Interviewer: The target is an HNH nuclease domain-containing protein from Cupriavidus taiwanensis.

Target sequence: MSSQKFSAAQREAIYKAHNGKCVYTRQLLDLASFHIDHVVPEELADDQTALEEVKRKLNLDEKFDLFGYANLLLATPGANMQKGSRVFNPDDCRFYLGIAEAKKPDVLGHLRVIAS

Starting binder sequence: MKKAKRIIARLLKRAYKKLKELVEFSIEVIEKSSSSVKKPLIKIVQKFWSIIVKVVKKKVPDKKERKKLKKKAQRELWNILEKIEEELEKEKK

This is the structural model for those sequences.
Amino acid sequence: MSSQKFSAAQREAIYKAHNGKCVYTRQLLDLASFHIDHVVPEELADDQTALEEVKRKLNLDEKFDLFGYANLLLATPGANMQKGSRVFNPDDCRFYLGIAEAKKPDVLGHLRVIAS
Amino acid sequence: MKKAKRIIARLLKRAYKKLKELVEFSIEVIEKSSSSVKKPLIKIVQKFWSIIVKVVKKKVPDKKERKKLKKKAQRELWNILEKIEEELEKEKK
């Protein structure tokens, strides 16, 4: 369950920054039907102790934002569900966070163009 | 400690070269097969990431240097994947 809501502009900017591709399968996604995946699960927003432990294990900055673009990736609905049932390890988490972090400037750039 | 860092940096350069060679070989194999393809590339990338993580953990004792090297290697590995996908999609042939 995702409680984070994205405007159409945000969805388009994230889609464009990631070249419209699912990070897990590399399949090109339909703009109308992709999911946005949180690398570090958003449910940790409701458990501050668990969130701090994850930040420590992953050596994340104190200011790491669960809802920021550096935690967001594109996925097919199927890949997003499959990820949710898999064991999540710290090195893979860092790998995917690195992808999202590298794309954040592009997301912000697309947002500026869209907001014209 | 400094000797270990130099050895690791050299090993990571060798790993980088090997990654590029494997990716170029993968393009060549794809062109020779009947063209189904993109899922094997991400699996190869994931396998190389696992190897890189293990090498860095075994060869680099300093936690901050491990983080820096993994971040650089992740970025380079993903950039290689994206470049290869772009070349395949543009079809230079």
């Amino acid at each position: 369950m995702s409680s984070q809501k994205f405007s159409a502009a945000q969805r388009e900017a994230i889609y464009k920054a990631h070249n419209g591709k699912c990070v897990y399968t590399r399949q090109l996604l339909d703009l109308a039907s992709f999911h946005i995946d949180h690398v570090v699960p958003e449910e940790l927003a409701d458990d501050q102790t668990a969130l701090e432990e994850v930040k420590r294990k992953l050596n994340l900055d104190e200011k790491f934002d669960l809802f920021g673009y550096a935690n967001l990736l594109l996925a097919t609905p199927g890949a997003n569900m499959q990820k949710g049932s898999r064991v999540f390890n710290p090195d893979d988490c860092r790998f995917y966070l690195g992808i999202a972090e590298a794309k954040k400037p592009d997301v912000l750039g697309h947002l500026r163009v869209i907001a014209s | 400690m400094k000797k270990a860092k130099r050895i690791i940096a050299r090993l990571l350069k060798r790993a980088y070269k090997k990654l590029k060679e494997l990716v170029e070989f993968s393009i060549e194999v794809i062109e020779k097969s009947s063209s189904s393809v993109k899922k094997p590339l991400i699996k190869i990338v994931q396998k190389f990431w696992s190897i890189i993580v293990k090498v860095v953990k075994k060869k680099v004792p300093d936690k901050k240097e491990r983080k820096k090297l993994k971040k650089k290697a992740q970025r380079e590995l993903w950039n290689i994947l994206e470049k290869i996908e772009e070349e395949l999609e543009k079809e230079k042939k």

All structures and outcomes here are computed predictions, with no experimental confirmation.

The first trial changes the binder's Glu82 to Arg and Glu89 to Tyr. What happens?

Designer: Predicted binding is greatly reduced relative to the starting design. These helix 3 glutamates form salt bridges with target Lys103 and Lys21, respectively. The variant has no reliable pose, but removing acids and adding a positive charge beside lysines is a plausible cause.

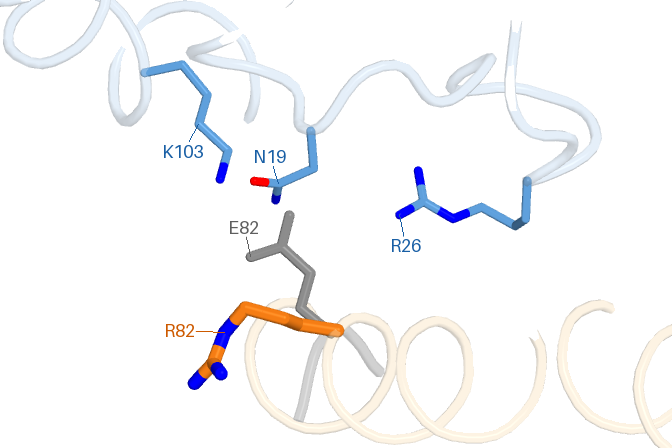
Glu82 to Arg is overlaid on the earlier pose, with the old side chain gray, the new one orange, and target Asn19, Arg26 and Lys103 blue. Dashes in these pictures mark polar contacts in a single prediction; the text goes by what most predictions agree on, which may be fewer bonds.

Interviewer: What about Gln46 to Lys and Gln74 to Met?

Designer: Predicted affinity increases, making this the best design so far. On binder helix 2, Lys46 trades a hydrogen bond to target Tyr96 for a salt bridge with Asp92 and packing against Phe95. On helix 3, Met74 keeps glutamine's contacts with target Phe95 and Gly98 and adds Ile99 and Ala102, a nonpolar patch that should suit methionine. Either substitution could be responsible.

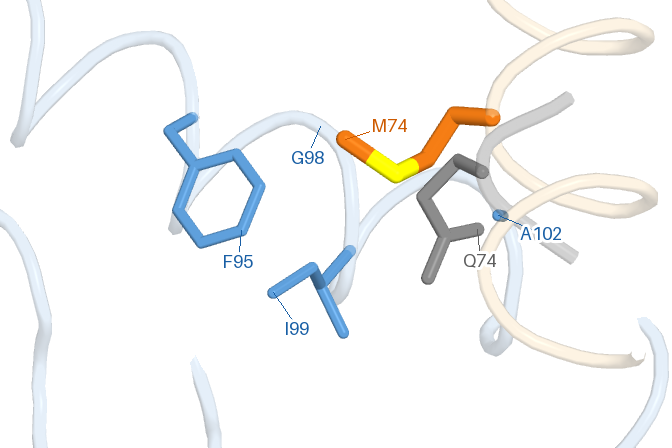
Gln74 to Met is shown with target Phe95, Gly98, Ile99 and Ala102, the old binder overlaid on the new pose.

Interviewer: And adding Val45 to Ala, Lys67 to Arg, Trp78 to Met and Glu82 to Asp?

Designer: The modelled interaction gets stronger, and all four carry forward. Binder Asp82 keeps a hydrogen bond to target Asn19 and switches its salt bridging from Lys103 to Lys21 and Arg26. Binder Arg67 gains a salt bridge with target Glu101. Binder Ala45 still meets target Phe95, while the smaller Met78 retains only target Ile99. The new charge pairs may explain the gain, though none is isolated.

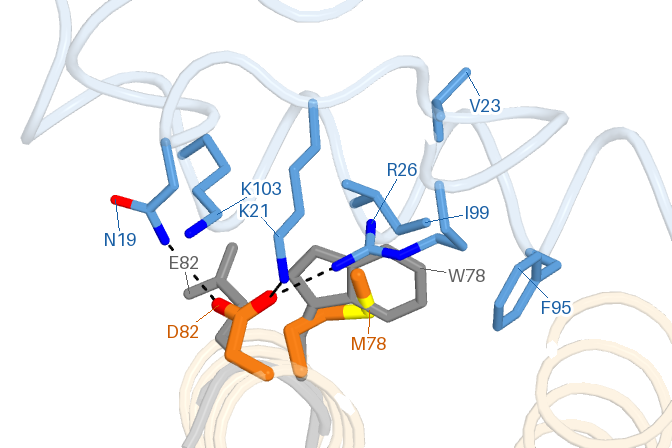
Trp78 to Met and Glu82 to Asp appear with target Asn19, Lys21, Val23, Arg26, Phe95, Ile99 and Lys103.

Interviewer: How do Trp49 to Tyr and Lys71 to Arg fare?

Designer: Predicted binding is essentially unchanged, so neither is kept. On helix 2, Tyr49 still rests against target Phe95 but loses tryptophan's hydrogen bond to the Arg94 backbone. On helix 3, Arg71 adds a salt bridge with target Glu101 and contact with Ala102. These effects may be small or may cancel.

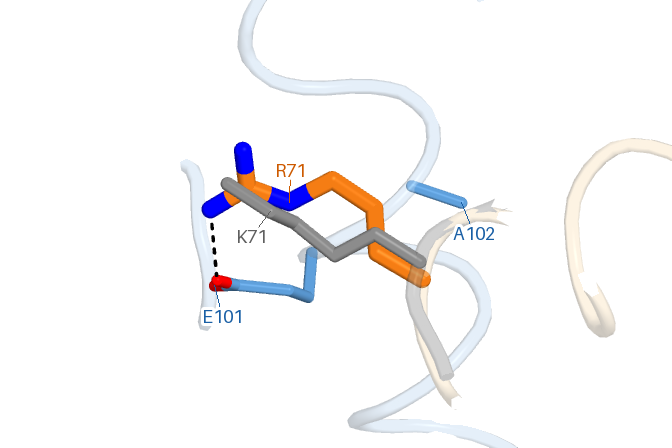
Lys71 to Arg is drawn with target Glu101 and Ala102.

Interviewer: What comes of Lys71 to Val with Arg75 to Lys?

Designer: The score is about level, and the best design so far stands. Binder Val71 touches target Glu101 and Ala102. Binder Lys75 preserves the salt bridge to target Asp106, with packing replacing the backbone hydrogen bond to Ala102.

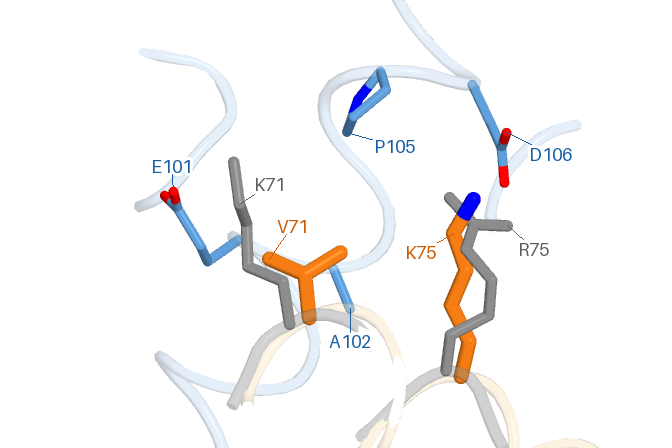
Arg75 to Lys and Lys71 to Val appear with target Glu101, Ala102, Pro105 and Asp106.

Interviewer: And Arg75 to Met with Glu85 to Lys?

Designer: Predicted affinity decreases sharply. Glu85, on binder helix 3, forms salt bridges with target Lys21 and Arg26, which would probably repel a lysine. Methionine also cannot keep the charge pair with target Asp106. The variant's placement is too uncertain to show new contacts.

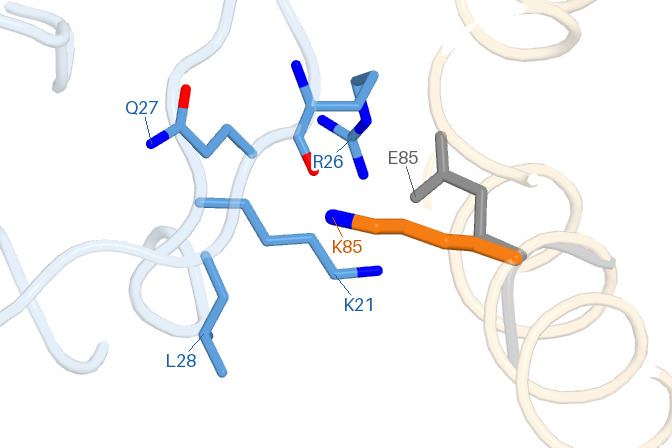
Glu85 to Lys is overlaid on the earlier pose beside target Lys21, Arg26, Gln27 and Leu28.

Interviewer: What do Leu81 to His and Glu85 to Gln do?

Designer: The modelled interaction gets much weaker. Both new side chains still lie against target Arg26, but neutral Gln85 loses the salt bridges, and binder Lys38 and Ile42 lose contact with that arginine. Glutamine is close to glutamate in shape, which suggests charge matters, although His81 may contribute.

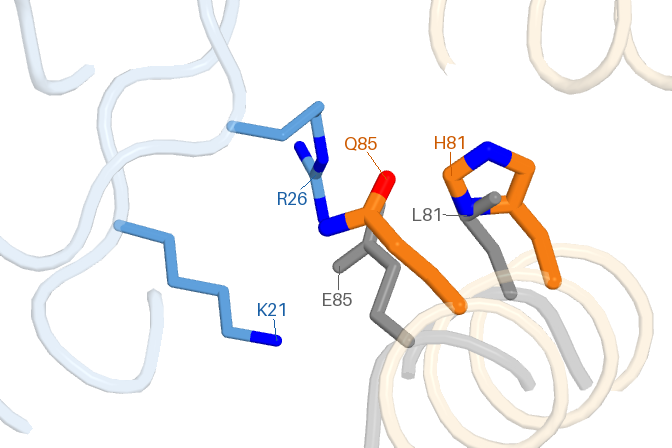
Glu85 to Gln and Leu81 to His are shown with target Lys21 and Arg26.

Interviewer: How about Lys38 to Tyr and Arg75 to Gln?

Designer: Predicted affinity holds roughly steady, and neither is adopted. Tyr38, on binder helix 2, keeps packing against target Arg26 without the backbone hydrogen bond. Binder Gln75 keeps the hydrogen bond to target Ala102 but loses the Asp106 salt bridge. Both lost contacts appear dispensable.

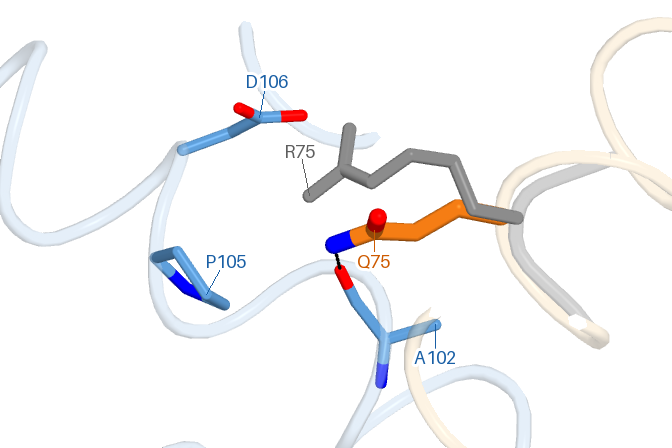
Arg75 to Gln is drawn with target Ala102, Pro105 and Asp106.

Interviewer: What follows from Lys38 to Ser, Ile42 to Val, Lys71 to Glu and Glu85 to Tyr?

Designer: That variant is far inferior by the score. The binder's shorter Ser38 and Val42 no longer reach target Arg26, and Tyr85 touches it without any salt bridge. Binder Arg67 also loses its bridge to target Glu101. The cost cannot be assigned to any single loss.

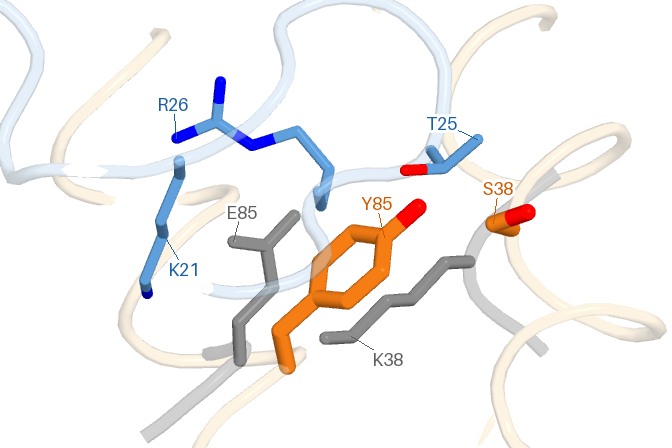
Glu85 to Tyr and Lys38 to Ser appear with target Lys21, Thr25 and Arg26.

Interviewer: And Ser33 to Thr, Trp49 to Tyr, Arg75 to Lys and Asp82 to Met?

Designer: Predicted binding is reduced. Binder Met82 touches target Asn19 and Lys21 but gives up aspartate's hydrogen bond and salt bridges. That seems the likeliest cause, since binder loop position 33 makes no lasting target contact, and Tyr49 and Lys75 each appear in earlier trials with little change.

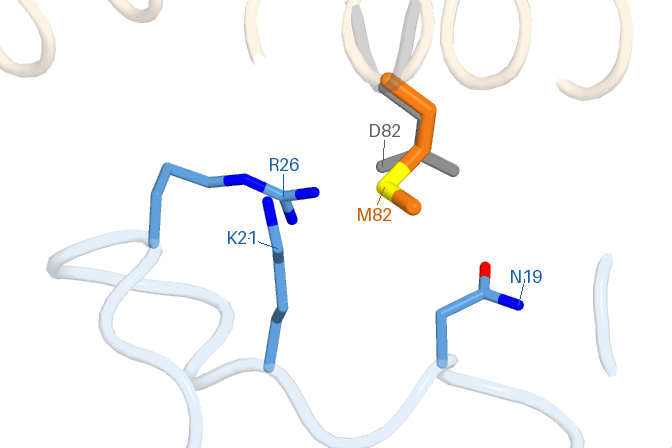
Asp82 to Met is shown with target Asn19, Lys21 and Arg26.

Interviewer: What happens with Lys71 to Phe and Glu85 to Arg?

Designer: Predicted affinity decreases steeply. No dependable pose emerges, so whether binder Phe71 keeps the contact with target Glu101 is unknown. Binder Arg85 puts a positive charge where an acid pairs with target Lys21 and Arg26, probably turning attraction into repulsion.

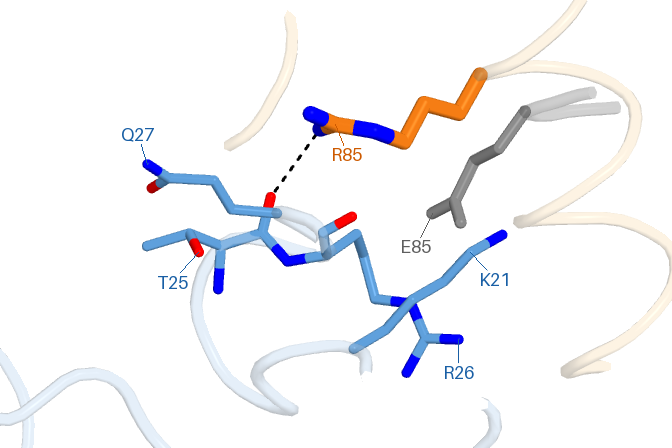
Glu85 to Arg is drawn with target Lys21, Thr25, Arg26 and Gln27.

Interviewer: How do Ala45 to Phe, Trp49 to Leu, Met74 to Ile and Asp82 to Trp fare?

Designer: They are far inferior by the score. The first three alter binder side chains surrounding target Phe95, while the fourth swaps the acid facing target Lys21 and Arg26 for a bulky ring. Both patches may be disrupted, but the binder cannot be placed reliably enough to tell.

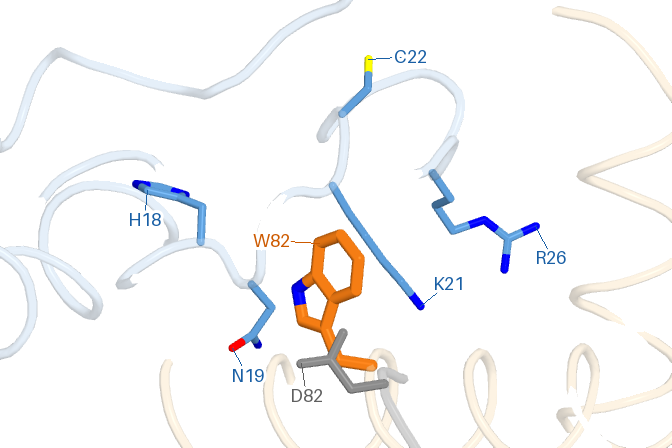
Asp82 to Trp appears with target His18, Asn19, Lys21, Cys22 and Arg26.

Interviewer: What about Ile42 to Val with Glu85 to Phe?

Designer: Predicted binding is greatly reduced. Binder Phe85 lies against target Arg26 but cannot form salt bridges, and binder positions 38 and 42 lose their hold on that arginine. As with tyrosine, aromatic packing seems a poor replacement for charge, though both trials also contain Val42.

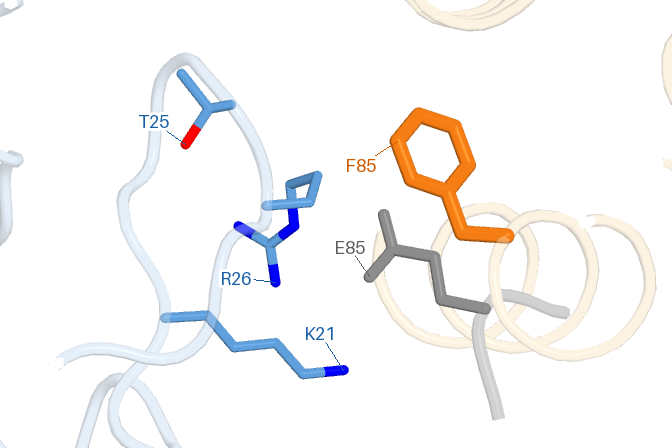
Glu85 to Phe is shown with target Lys21, Thr25 and Arg26.

Interviewer: And Ser50 to Tyr with Arg75 to Asp?

Designer: The modelled interaction is about as strong as before, and neither is retained. Binder position 50 only grazes target Asp91 either way. Binder Asp75 sits near the like-charged target Asp106 but pairs with Lys103, while binder Lys71 takes over the Asp106 bridge. This exchange of partners may cushion the charge reversal.

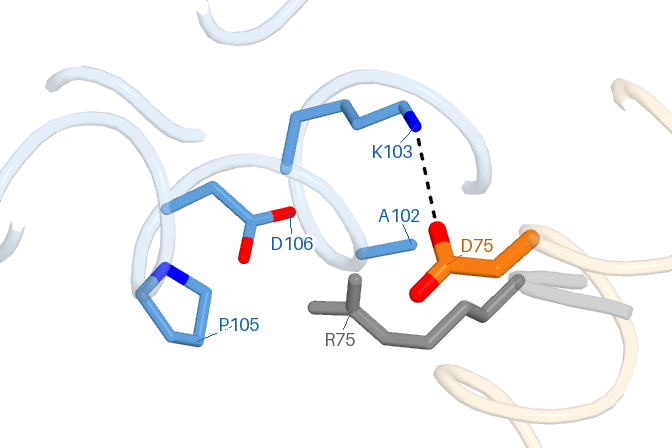
Arg75 to Asp is drawn with target Ala102, Lys103, Pro105 and Asp106.

Interviewer: What do Lys71 to Arg and Met74 to Trp give?

Designer: A large decrease in predicted affinity, with no trustworthy pose. Binder Arg71 is tolerated in an earlier trial, so suspicion falls on Trp74. Flexible methionine fits among target Phe95, Gly98, Ile99 and Ala102, where a rigid indole may be too large.

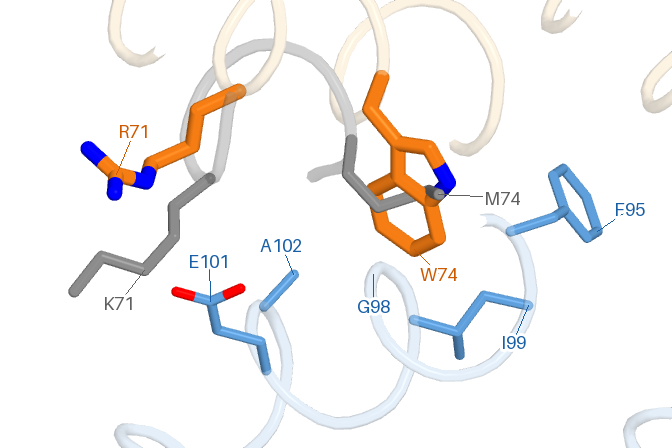
Met74 to Trp and Lys71 to Arg appear with target Phe95, Gly98, Ile99, Glu101 and Ala102.

Interviewer: How about Pro40 to Ile and Lys71 to Val?

Designer: This is superior by the score and becomes the best design so far. Binder Val71 touches target Glu101 as lysine does, binder Arg75 gains packing against target Ala102, and position 40 has no stable target contact before or after. The contacts explain little. Removing proline may steady helix 2, since the earlier Val71 trial shows no gain, but that is an inference.

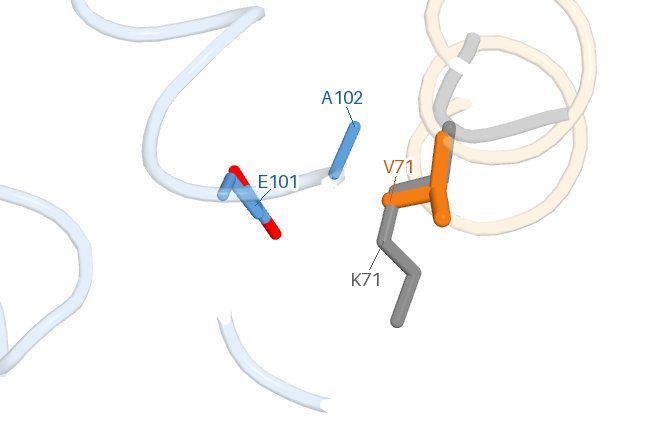
Lys71 to Val is shown with target Glu101 and Ala102.

Interviewer: And Lys18 to Leu with Trp49 to Tyr?

Designer: Predicted binding is practically unchanged, so neither carries forward. Position 18, on binder helix 1, makes no steady contact with the target. Binder Tyr49 again keeps the packing against target Phe95 without the Arg94 backbone hydrogen bond, suggesting that the ring matters more.

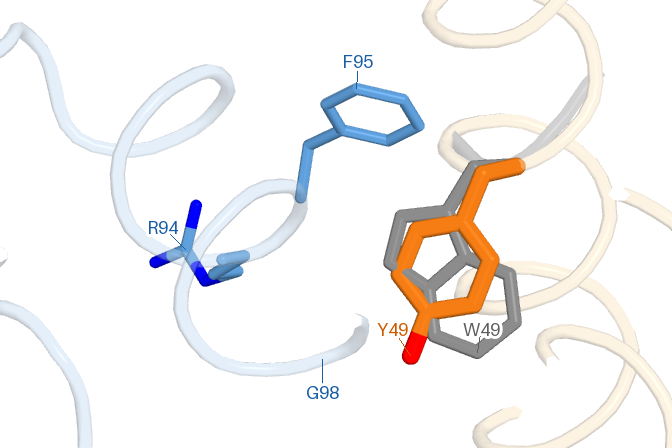
Trp49 to Tyr is drawn with target Arg94, Phe95 and Gly98.

Interviewer: Which design is best overall?

Designer: The one combining Pro40 to Ile, Val45 to Ala, Gln46 to Lys, Lys67 to Arg, Lys71 to Val, Gln74 to Met, Trp78 to Met and Glu82 to Asp. It is far superior to the start by the score, and its interface is confidently predicted.

Its sequence is: MKKAKRIIARLLKRAYKKLKELVEFSIEVIEKSSSSVKKILIKIAKKFWSIIVKVVKKKVPDKKERRKLKVKAMRELMNILDKIEEELEKEKK

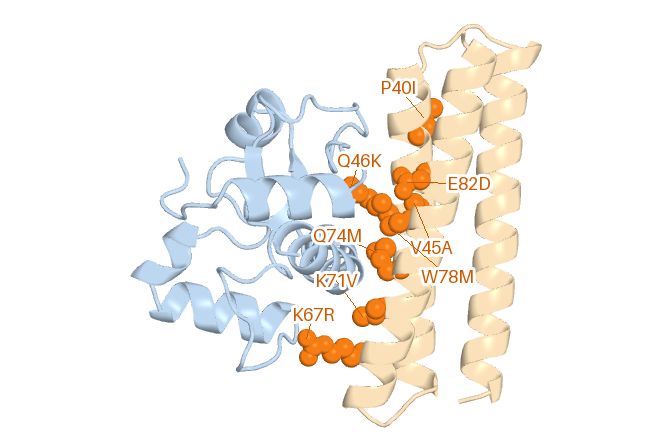
The whole final complex shows the target in pale blue and the binder in pale orange, with side chains that differ from the start as orange spheres.

Interviewer: What does this target want from a binder?

Designer: The predictions favor acids at binder positions 82 and 85, facing target Lys21 and Arg26, with binder Lys38, Ile42 and Leu81 packed around that arginine. Against the target's Phe95 and Ile99 patch, they favor flexible nonpolar methionines at 74 and 78, a small residue at 45 and an aromatic ring at 49. Positive side chains at binder 46 and 67 complement target Asp92 and Glu101. Binder positions 71 and 75 are more permissive, and 40 may do better without proline.

Because the substitutions come in groups, each preference is inferred. The predictions argue against great bulk at binder position 74, against removing the acid at 82 and, most consistently, against a neutral or positive residue at 85.